# Nanobody substitutions against the PH domain-containing protein DDB_G0287875

The target was the PH domain-containing protein DDB_G0287875 from Dictyostelium discoideum.

Target sequence, possibly a single domain: SKGKSGWLLRKRPGRYDKLYSVSKADKYLRLYENEDTDNDPLYELSLENSIIELKQDLHLQLTLGNSERYIFTHESESEIVSWAQELQATMN

Starting nanobody, numbered sequentially along the chain: AVQLQASGGGFVQPGGSLRLSCAASGFTFKSYEMGWFRQAPGKEREFVSTISSSGSDIDYADSVKGRFTISRDNSKNTVYLQMNSLRAEDTATYYCARWDYRGDAFDIWGQGTQVTVSS

This is the structural model for those sequences.
């Protein structure tokens, strides 16, 4: 696949923030407030030199090339697995 | 060894300012969200502020909003708390801590630094 879009839950102290997430062939993961991707994303995360790890608790840990870290999950196991696969494929 | 060392506390009059620092060692500081907490004698430890690994996402307790500013310098492995317009009720031992997403808890704590606001 050359991209994926969908909701992810970002883990923060004491909460999850729901973000509409878009991955494209340009090797960025963009995180939006909602599905209206014509607006600017809240975050643009470069996947260059990043490390993507799907942990045993089904949290996806994304460590960027500058060592900043983001933690994601999803209510569906198959969905978070699919996101891990997509992001890894985008980096390859 | 993983360590957090808080410093910068002291005695200050109401309305004054202090800047706290928390130096981290023994772990990849810039990958972790960090927080400040405080505890006054006879009270439970309370949340003050958190800052994400990039510094882009910040939370404050309502009691300190507009007066305190958390920041971080990832090149120096240090998190800061700028405290302005200090009040007697801000008197406490201030602690910095590292957040661990597993368990949603702060797992490493500094020794603390005392802030005393008094006339």
């Amino acid at each position: 696949s050359k991209g994926k879009s969908g909701w992810l839950l970002r883990k923060r102290p004491g909460r999850y923030d729901k973000l509409y997430s878009v991955s494209k062939a340009d090797k960025y993961l963009r995180l939006y407030e909602n599905e209206d991707t014509d607006n600017d994303p809240l975050y643009e995360l470069s996947l260059e030199n990043s490390i993507i790890e799907l942990k045993q608790d089904l949290h996806l840990q994304l460590t960027l090339g500058n060592s900043e870290r983001y933690i994601f999950t999803h209510e569906s196991e198959s969905e978070i697995v699919s996101w891990a696969q997509e992001l890894q494929a985008t980096m390859n | 060894a993983v360590q957090l060392q808080a410093s910068g506390g002291g005695f200050v009059q109401p309305g004054g300012s202090l800047r706290l620092s928390c130096a981290a060692s023994g772990f990849t500081f810039k990958s972790y969200e960090m927080g400040w907490f405080r505890q006054a004698p006879g009270k439970e430890r309370e949340f003050v502020s958190t800052i994400s690994s990039s510094g882009s996402d910040i939370d404050y307790a309502d009691s300190v909003k507009g007066r305190f500013t958390i920041s971080r310098d990832n090149s120096k492995n240090t998190v800061y708390l700028q405290m302005n317009s200090l009040r007697a009720e801000d008197t406490a031992t201030y602690y910095c801590a590292r957040w661990d997403y597993r368990g949603d808890a702060f797992d490493i704590w500094g020794q603390g630094t005392q802030v005393t606001v008094s006339s």

Every structure and every judgment about binding below came from prediction, not measurement.

## Trial 1: K30S+E33Y+S56R

K30S+E33Y+S56R scored slightly below the starting design, which remained the baseline. In CDR1, Glu33 had formed a salt bridge with target Arg12. Tyr33 still lay against target Arg12 and Pro13, but offered a hydrogen bond in place of the charge pair. Ser30 gave up most of the longer lysine's contact with target Asn66 and Ser67. In CDR2, Arg56 reached target Tyr43 and hydrogen-bonded to the backbone of target Leu42. The CDR1 changes may have outweighed that gain, although no substitution was tested alone.

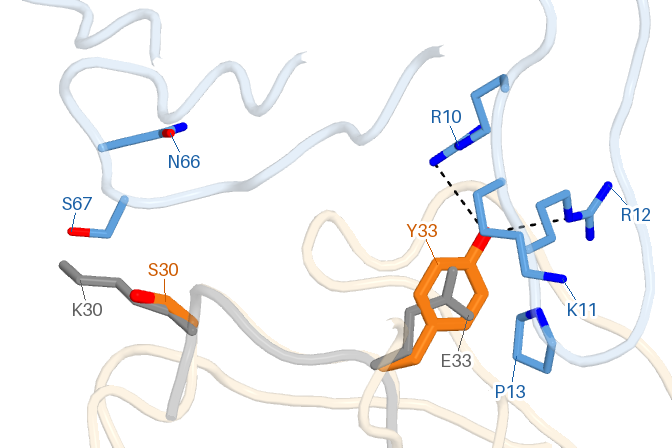
E33Y and K30S near target Arg12, Pro13, Asn66 and Ser67, with old side chains in gray, new ones in orange and target residues in blue. Only one of the repeated predictions is pictured each time, with dashes for its possible hydrogen bonds; the description keeps to bonds found in a majority of the models.

## Trial 2: K30S+S31T

With K30S+S31T in CDR1, the modelled interface deteriorated, and the baseline stood. Thr31 rested against target Ser67 and Arg69 but lacked the serine's hydrogen bond to the Ser67 backbone, while Ser30 again only grazed the target. Binder Tyr101 gained a hydrogen bond to target Gln61. Loosening two adjacent CDR1 contacts plausibly cost more than that bond returned.

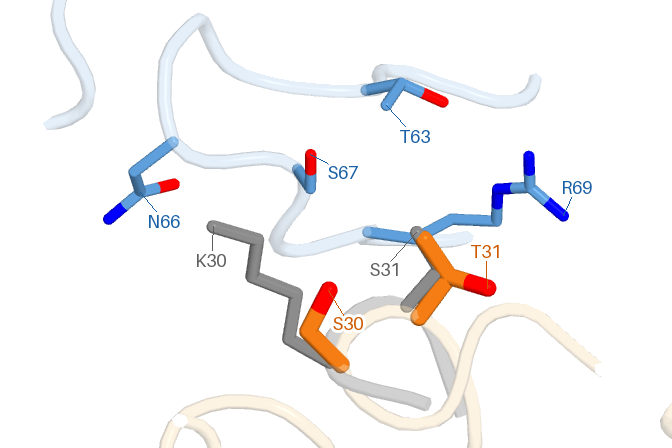
S31T and K30S beside target Thr63, Asn66, Ser67 and Arg69.

## Trial 3: K30S+S56R+R102E

The predicted effect of K30S+S56R+R102E was slightly positive, and all three entered the baseline. Ser30 made only light contact, Arg56 settled against target Tyr43, and the backbone of binder Ser31 gained a hydrogen bond to target Arg69. In CDR3, Arg102 had brushed target Asp57, whereas Glu102 had no lasting partner.

This trial shared two substitutions with the first, so the difference lay in keeping Glu33, introducing Glu102, or both. A more negative binder may suit this site, which is rich in arginine and lysine, but no direct contact at position 102 explained the gain.

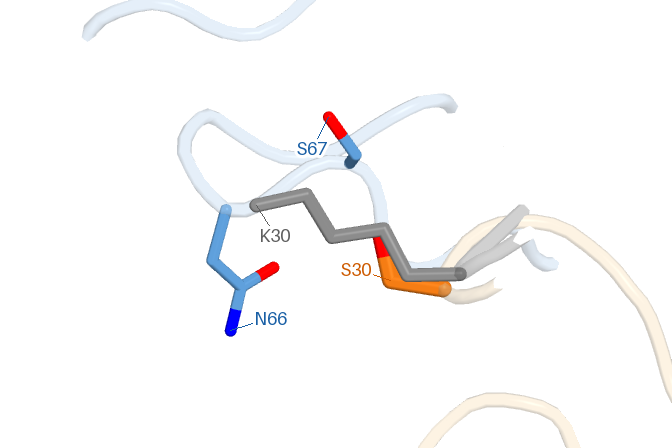
K30S next to target Asn66 and Ser67.

## Trial 4: S31Q+S54W

S31Q+S54W scored about level with the baseline and was not kept. Gln31 in CDR1 hydrogen-bonded to target Arg69 but lost the bond to the backbone of target Ser67. Trp54 in CDR2 kept contact with target Glu68 and added packing and a backbone hydrogen bond at target Asn66. Binder Arg56 also gained a salt bridge to target Glu68 and a hydrogen bond to target Tyr70. Either the gains and the loss cancelled, or the added contacts were worth little.

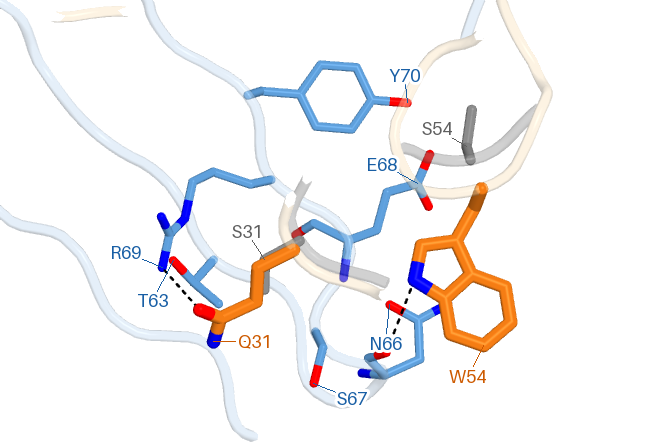
S31Q and S54W with target Thr63 and the stretch from Asn66 to Tyr70.

## Trial 5: R56F+D57W

R56F+D57W in CDR2 left the design about as likely to bind, by the model, and the baseline was retained. Phe56 lay against target Leu42 and Tyr43, while Trp57 spread across target Arg10, Arg12, Leu31, Tyr43 and Tyr70. In exchange, the binder lost the salt bridge from its Asp57 to target Arg10 and the hydrogen bond to target Tyr43, and nearby contacts shifted. Broad aromatic packing apparently compensated for those polar interactions without surpassing them.

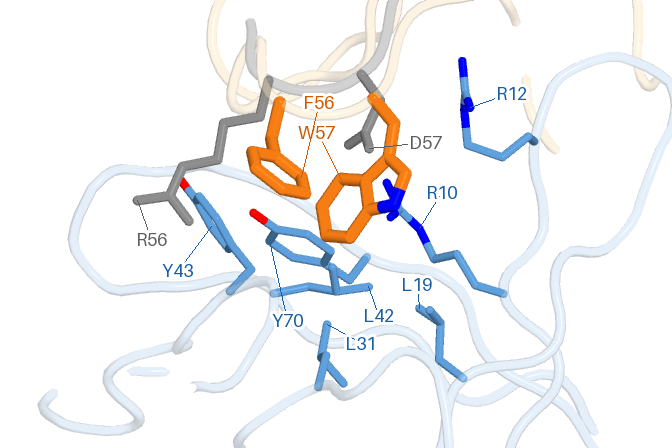
D57W and R56F among target Arg10, Arg12, Leu31, Leu42, Tyr43 and Tyr70.

## Trial 6: S52D+E102P

The modelled interface improved with S52D+E102P, and both were carried forward. Ser52 in CDR2 had scarcely reached target Arg10 and Arg12. Asp52 formed a salt bridge with Arg10 and a hydrogen bond with target Tyr43. Binder Asp57 released Tyr43 and engaged target Arg12 through packing and a backbone hydrogen bond, while contact with target Glu68 passed from binder Ser54 to Ser53.

An additional carboxylate among these arginines is the likeliest explanation. However, Pro102 could have contributed by restricting the shape of CDR3, even without a stable target contact.

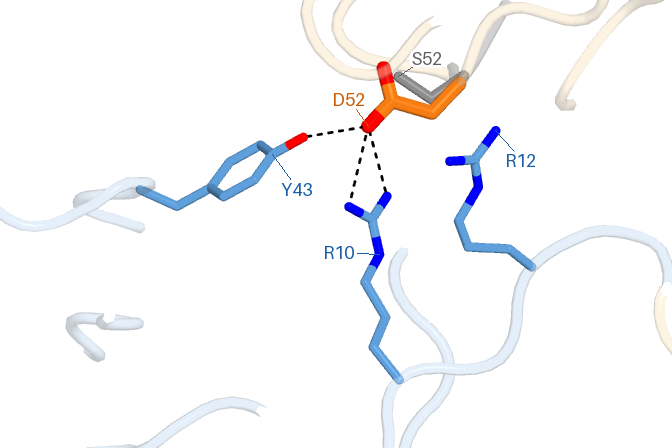
S52D beside target Arg10, Arg12 and Tyr43.

## Trial 7: E33Q+P102K+G103N

E33Q+P102K+G103N scored far below the baseline and was dropped. The model could not place this binder reliably, so its new contacts were unknown. Beforehand, Glu33 had paired with target Arg12, and neither Pro102 nor Gly103 in CDR3 had held a consistent contact. The combination removed a negative charge and added a positive one against a basic site, and it may also have altered the loop's shape. The loss could not be assigned to any one substitution.

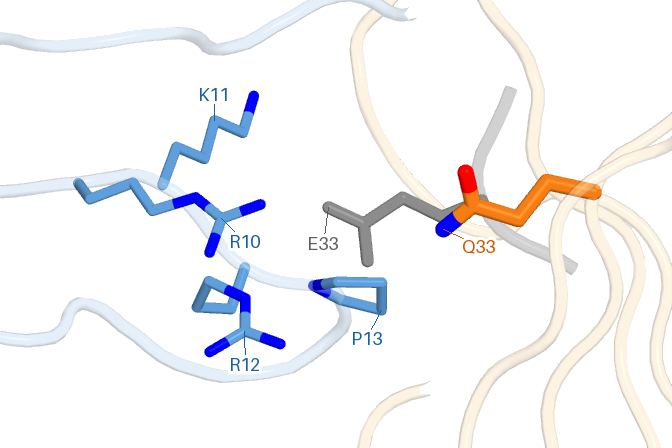
The site of E33Q with target Arg10, Lys11, Arg12 and Pro13.

## Trial 8: T50A+K65E+P102R

The predicted effect of T50A+K65E+P102R was neutral, leaving the baseline in place. Ala50 in CDR2 lost the threonine's faint contact with target Arg12 and Pro13, framework position 65 stayed out of the interface, and Arg102 only skimmed target Asp57. Binder Ser30 gained packing against target Ser67, while binder Glu33 lost contact with target Pro13 and binder Tyr101 lost its hydrogen bond to target Asp57. The substituted positions appeared to be peripheral.

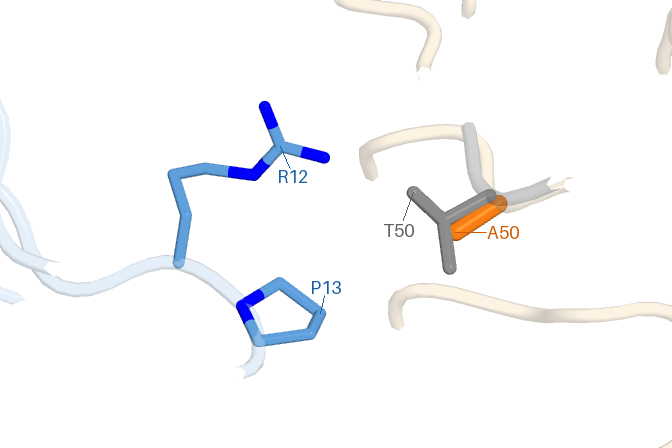
T50A near target Arg12 and Pro13.

## Trial 9: W99Y

W99Y, a single substitution in CDR3, scored on a par with the baseline and was not adopted. Trp99 had covered target Lys11, Arg12 and Pro13. The smaller Tyr99 retained only Pro13, but binder Tyr101 picked up contact with Lys11. Either ring seemed adequate here, perhaps because the neighboring aromatic residue could take over some packing.

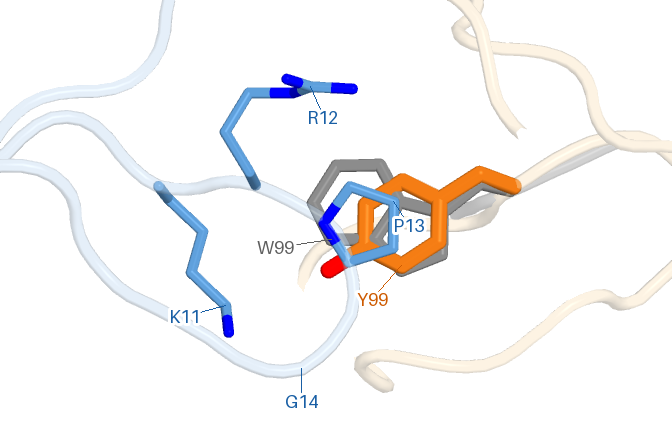
W99Y against target Lys11, Arg12, Pro13 and Gly14.

## Trial 10: E33Q+G103D

E33Q+G103D made the design slightly more likely to bind, by the model, and became the baseline. Gln33 traded the salt bridge for hydrogen bonds to target Arg12 and the backbone of target Lys11. Unlike a carboxylate, an amide can both donate and accept such bonds. Binder Asp52 also gained packing against Arg12.

Asp103 found no stable partner, but it preserved the binder's net charge, which may have mattered near this basic surface. The result also showed that Gln33 did not inevitably cause the large drop seen in trial 7.

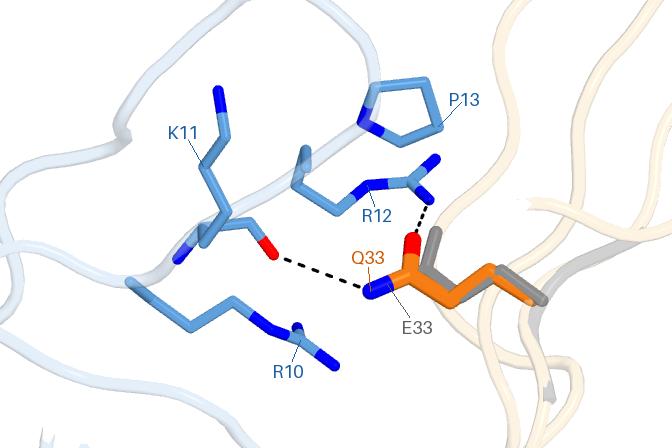
E33Q alongside target Arg10, Lys11, Arg12 and Pro13.

## Trial 11: T28Y+S53M+D104W

For T28Y+S53M+D104W the predicted effect was strongly negative, and the baseline was kept. No dependable bound structure emerged, so only the former contacts offered clues. Asp104 in CDR3 had made a salt bridge with target Lys11 and a hydrogen bond to the backbone of target Gly14. Ser53 in CDR2 had bonded to the backbone of target Arg69, while Thr28 in CDR1 had hardly met target Ser67. Bulky replacements probably disrupted the polar anchors at 53 and 104, though their separate effects were unresolved.

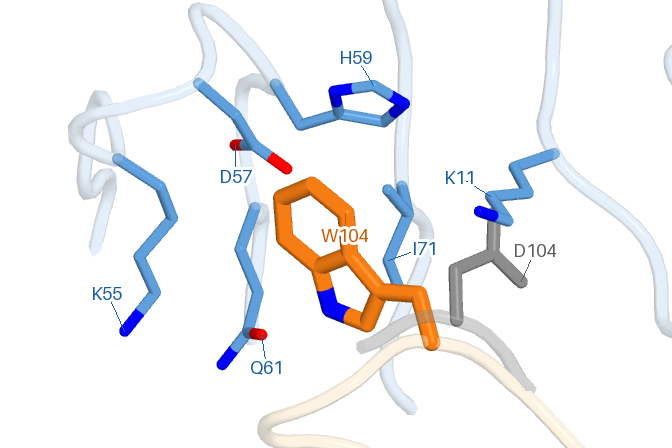
D104W, with the old binder laid onto the new pose, near target Lys11, Lys55, Asp57, His59, Gln61 and Ile71.

## Trial 12: W99Y+Y101W+P102R

The modelled interface neither improved nor deteriorated appreciably with W99Y+Y101W+P102R, and none was retained. Tyr99 sat against target Arg12 and Pro13. Trp101 kept contact with target His59 and Ile71 and extended to target Lys55 and Asp57, but lost the tyrosine's hydrogen bond to the latter. Arg102 brought its positive charge close to target Lys55. Wider packing may have been offset by the missing bond and this repulsion.

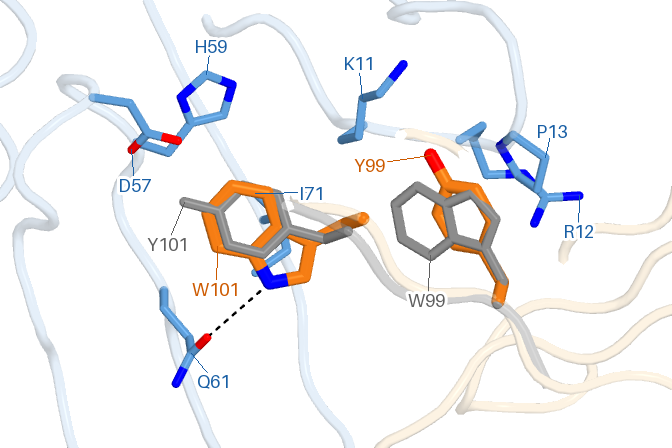
Y101W and W99Y with target Lys11, Arg12, Pro13, Asp57, His59 and Ile71.

## Trial 13: P102R

P102R alone scored about the same as the baseline, so Pro102 stayed. Neither side chain engaged the target consistently. In this background, proline's rigidity seemed dispensable and one added positive charge was tolerated.

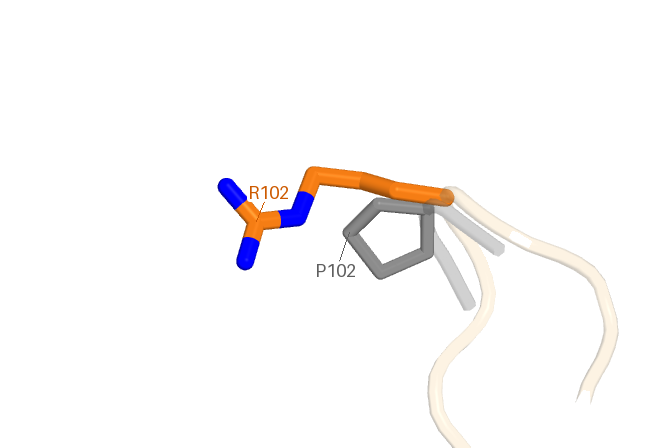
P102R, with no target residue close enough to be drawn.

## Trial 14: Q33E+P102R+D103N

Q33E+P102R+D103N scored slightly below the baseline and was set aside. Glu33 restored the salt bridge to target Arg12 but gave up the hydrogen bond to the backbone of target Lys11. Arg102 and Asn103 had no lasting contacts. Binder Asp52 lost its packing against Arg12, and binder Tyr101 lost its bond to target Asp57. Since P102R alone had been neutral, the small decline probably involved position 33, position 103 or the combination.

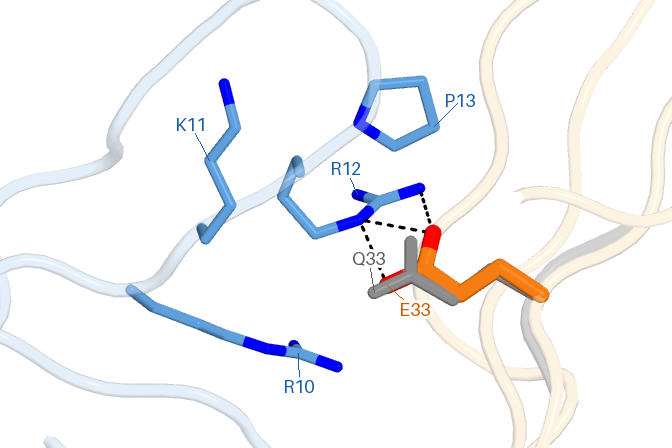
Q33E facing target Arg10, Lys11, Arg12 and Pro13.

## The final design and what the target wants

The best design was that of trial 10, which carried K30S+E33Q+S52D+S56R+R102P+G103D relative to the start. It scored far above the starting nanobody, and its interface was predicted with confidence.

Final sequence: AVQLQASGGGFVQPGGSLRLSCAASGFTFSSYQMGWFRQAPGKEREFVSTIDSSGRDIDYADSVKGRFTISRDNSKNTVYLQMNSLRAEDTATYYCARWDYPDDAFDIWGQGTQVTVSS

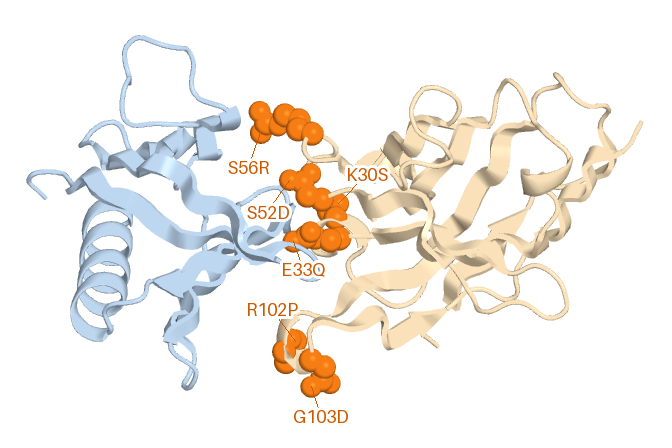
The final complex, with the target in pale blue, the binder in pale orange and side chains that differ from the start as orange spheres.

The predictions favor acidic side chains placed directly against the target's basic segment from Arg10 to Arg15. Binder Asp52, Asp57 and Asp59 shared target Arg10, Arg12 and Arg15, while binder Asp104 held target Lys11. Position 33 suited glutamine or glutamate, with a slight preference for glutamine when accompanied by Asp103.

Around these charges, the favored design used small polar residues and aromatic rings. Binder Ser31 and Ser53 bonded to the target backbone at Ser67 and Arg69. Binder Trp99 and Phe106 covered target Pro13, and binder Tyr101 lay on target His59 and Ile71. Tyrosine served about equally well at 99, and position 102 accepted proline or arginine.

The predictions argue against replacing Ser53 and Asp104 together with bulky residues, weakening the contacts at 30 and 31 together, or removing an acid while adding a base, although each warning rests on combined substitutions. Larger aromatic residues at 54, 56, 57 and 101 added contacts without a predicted benefit in the combinations tried.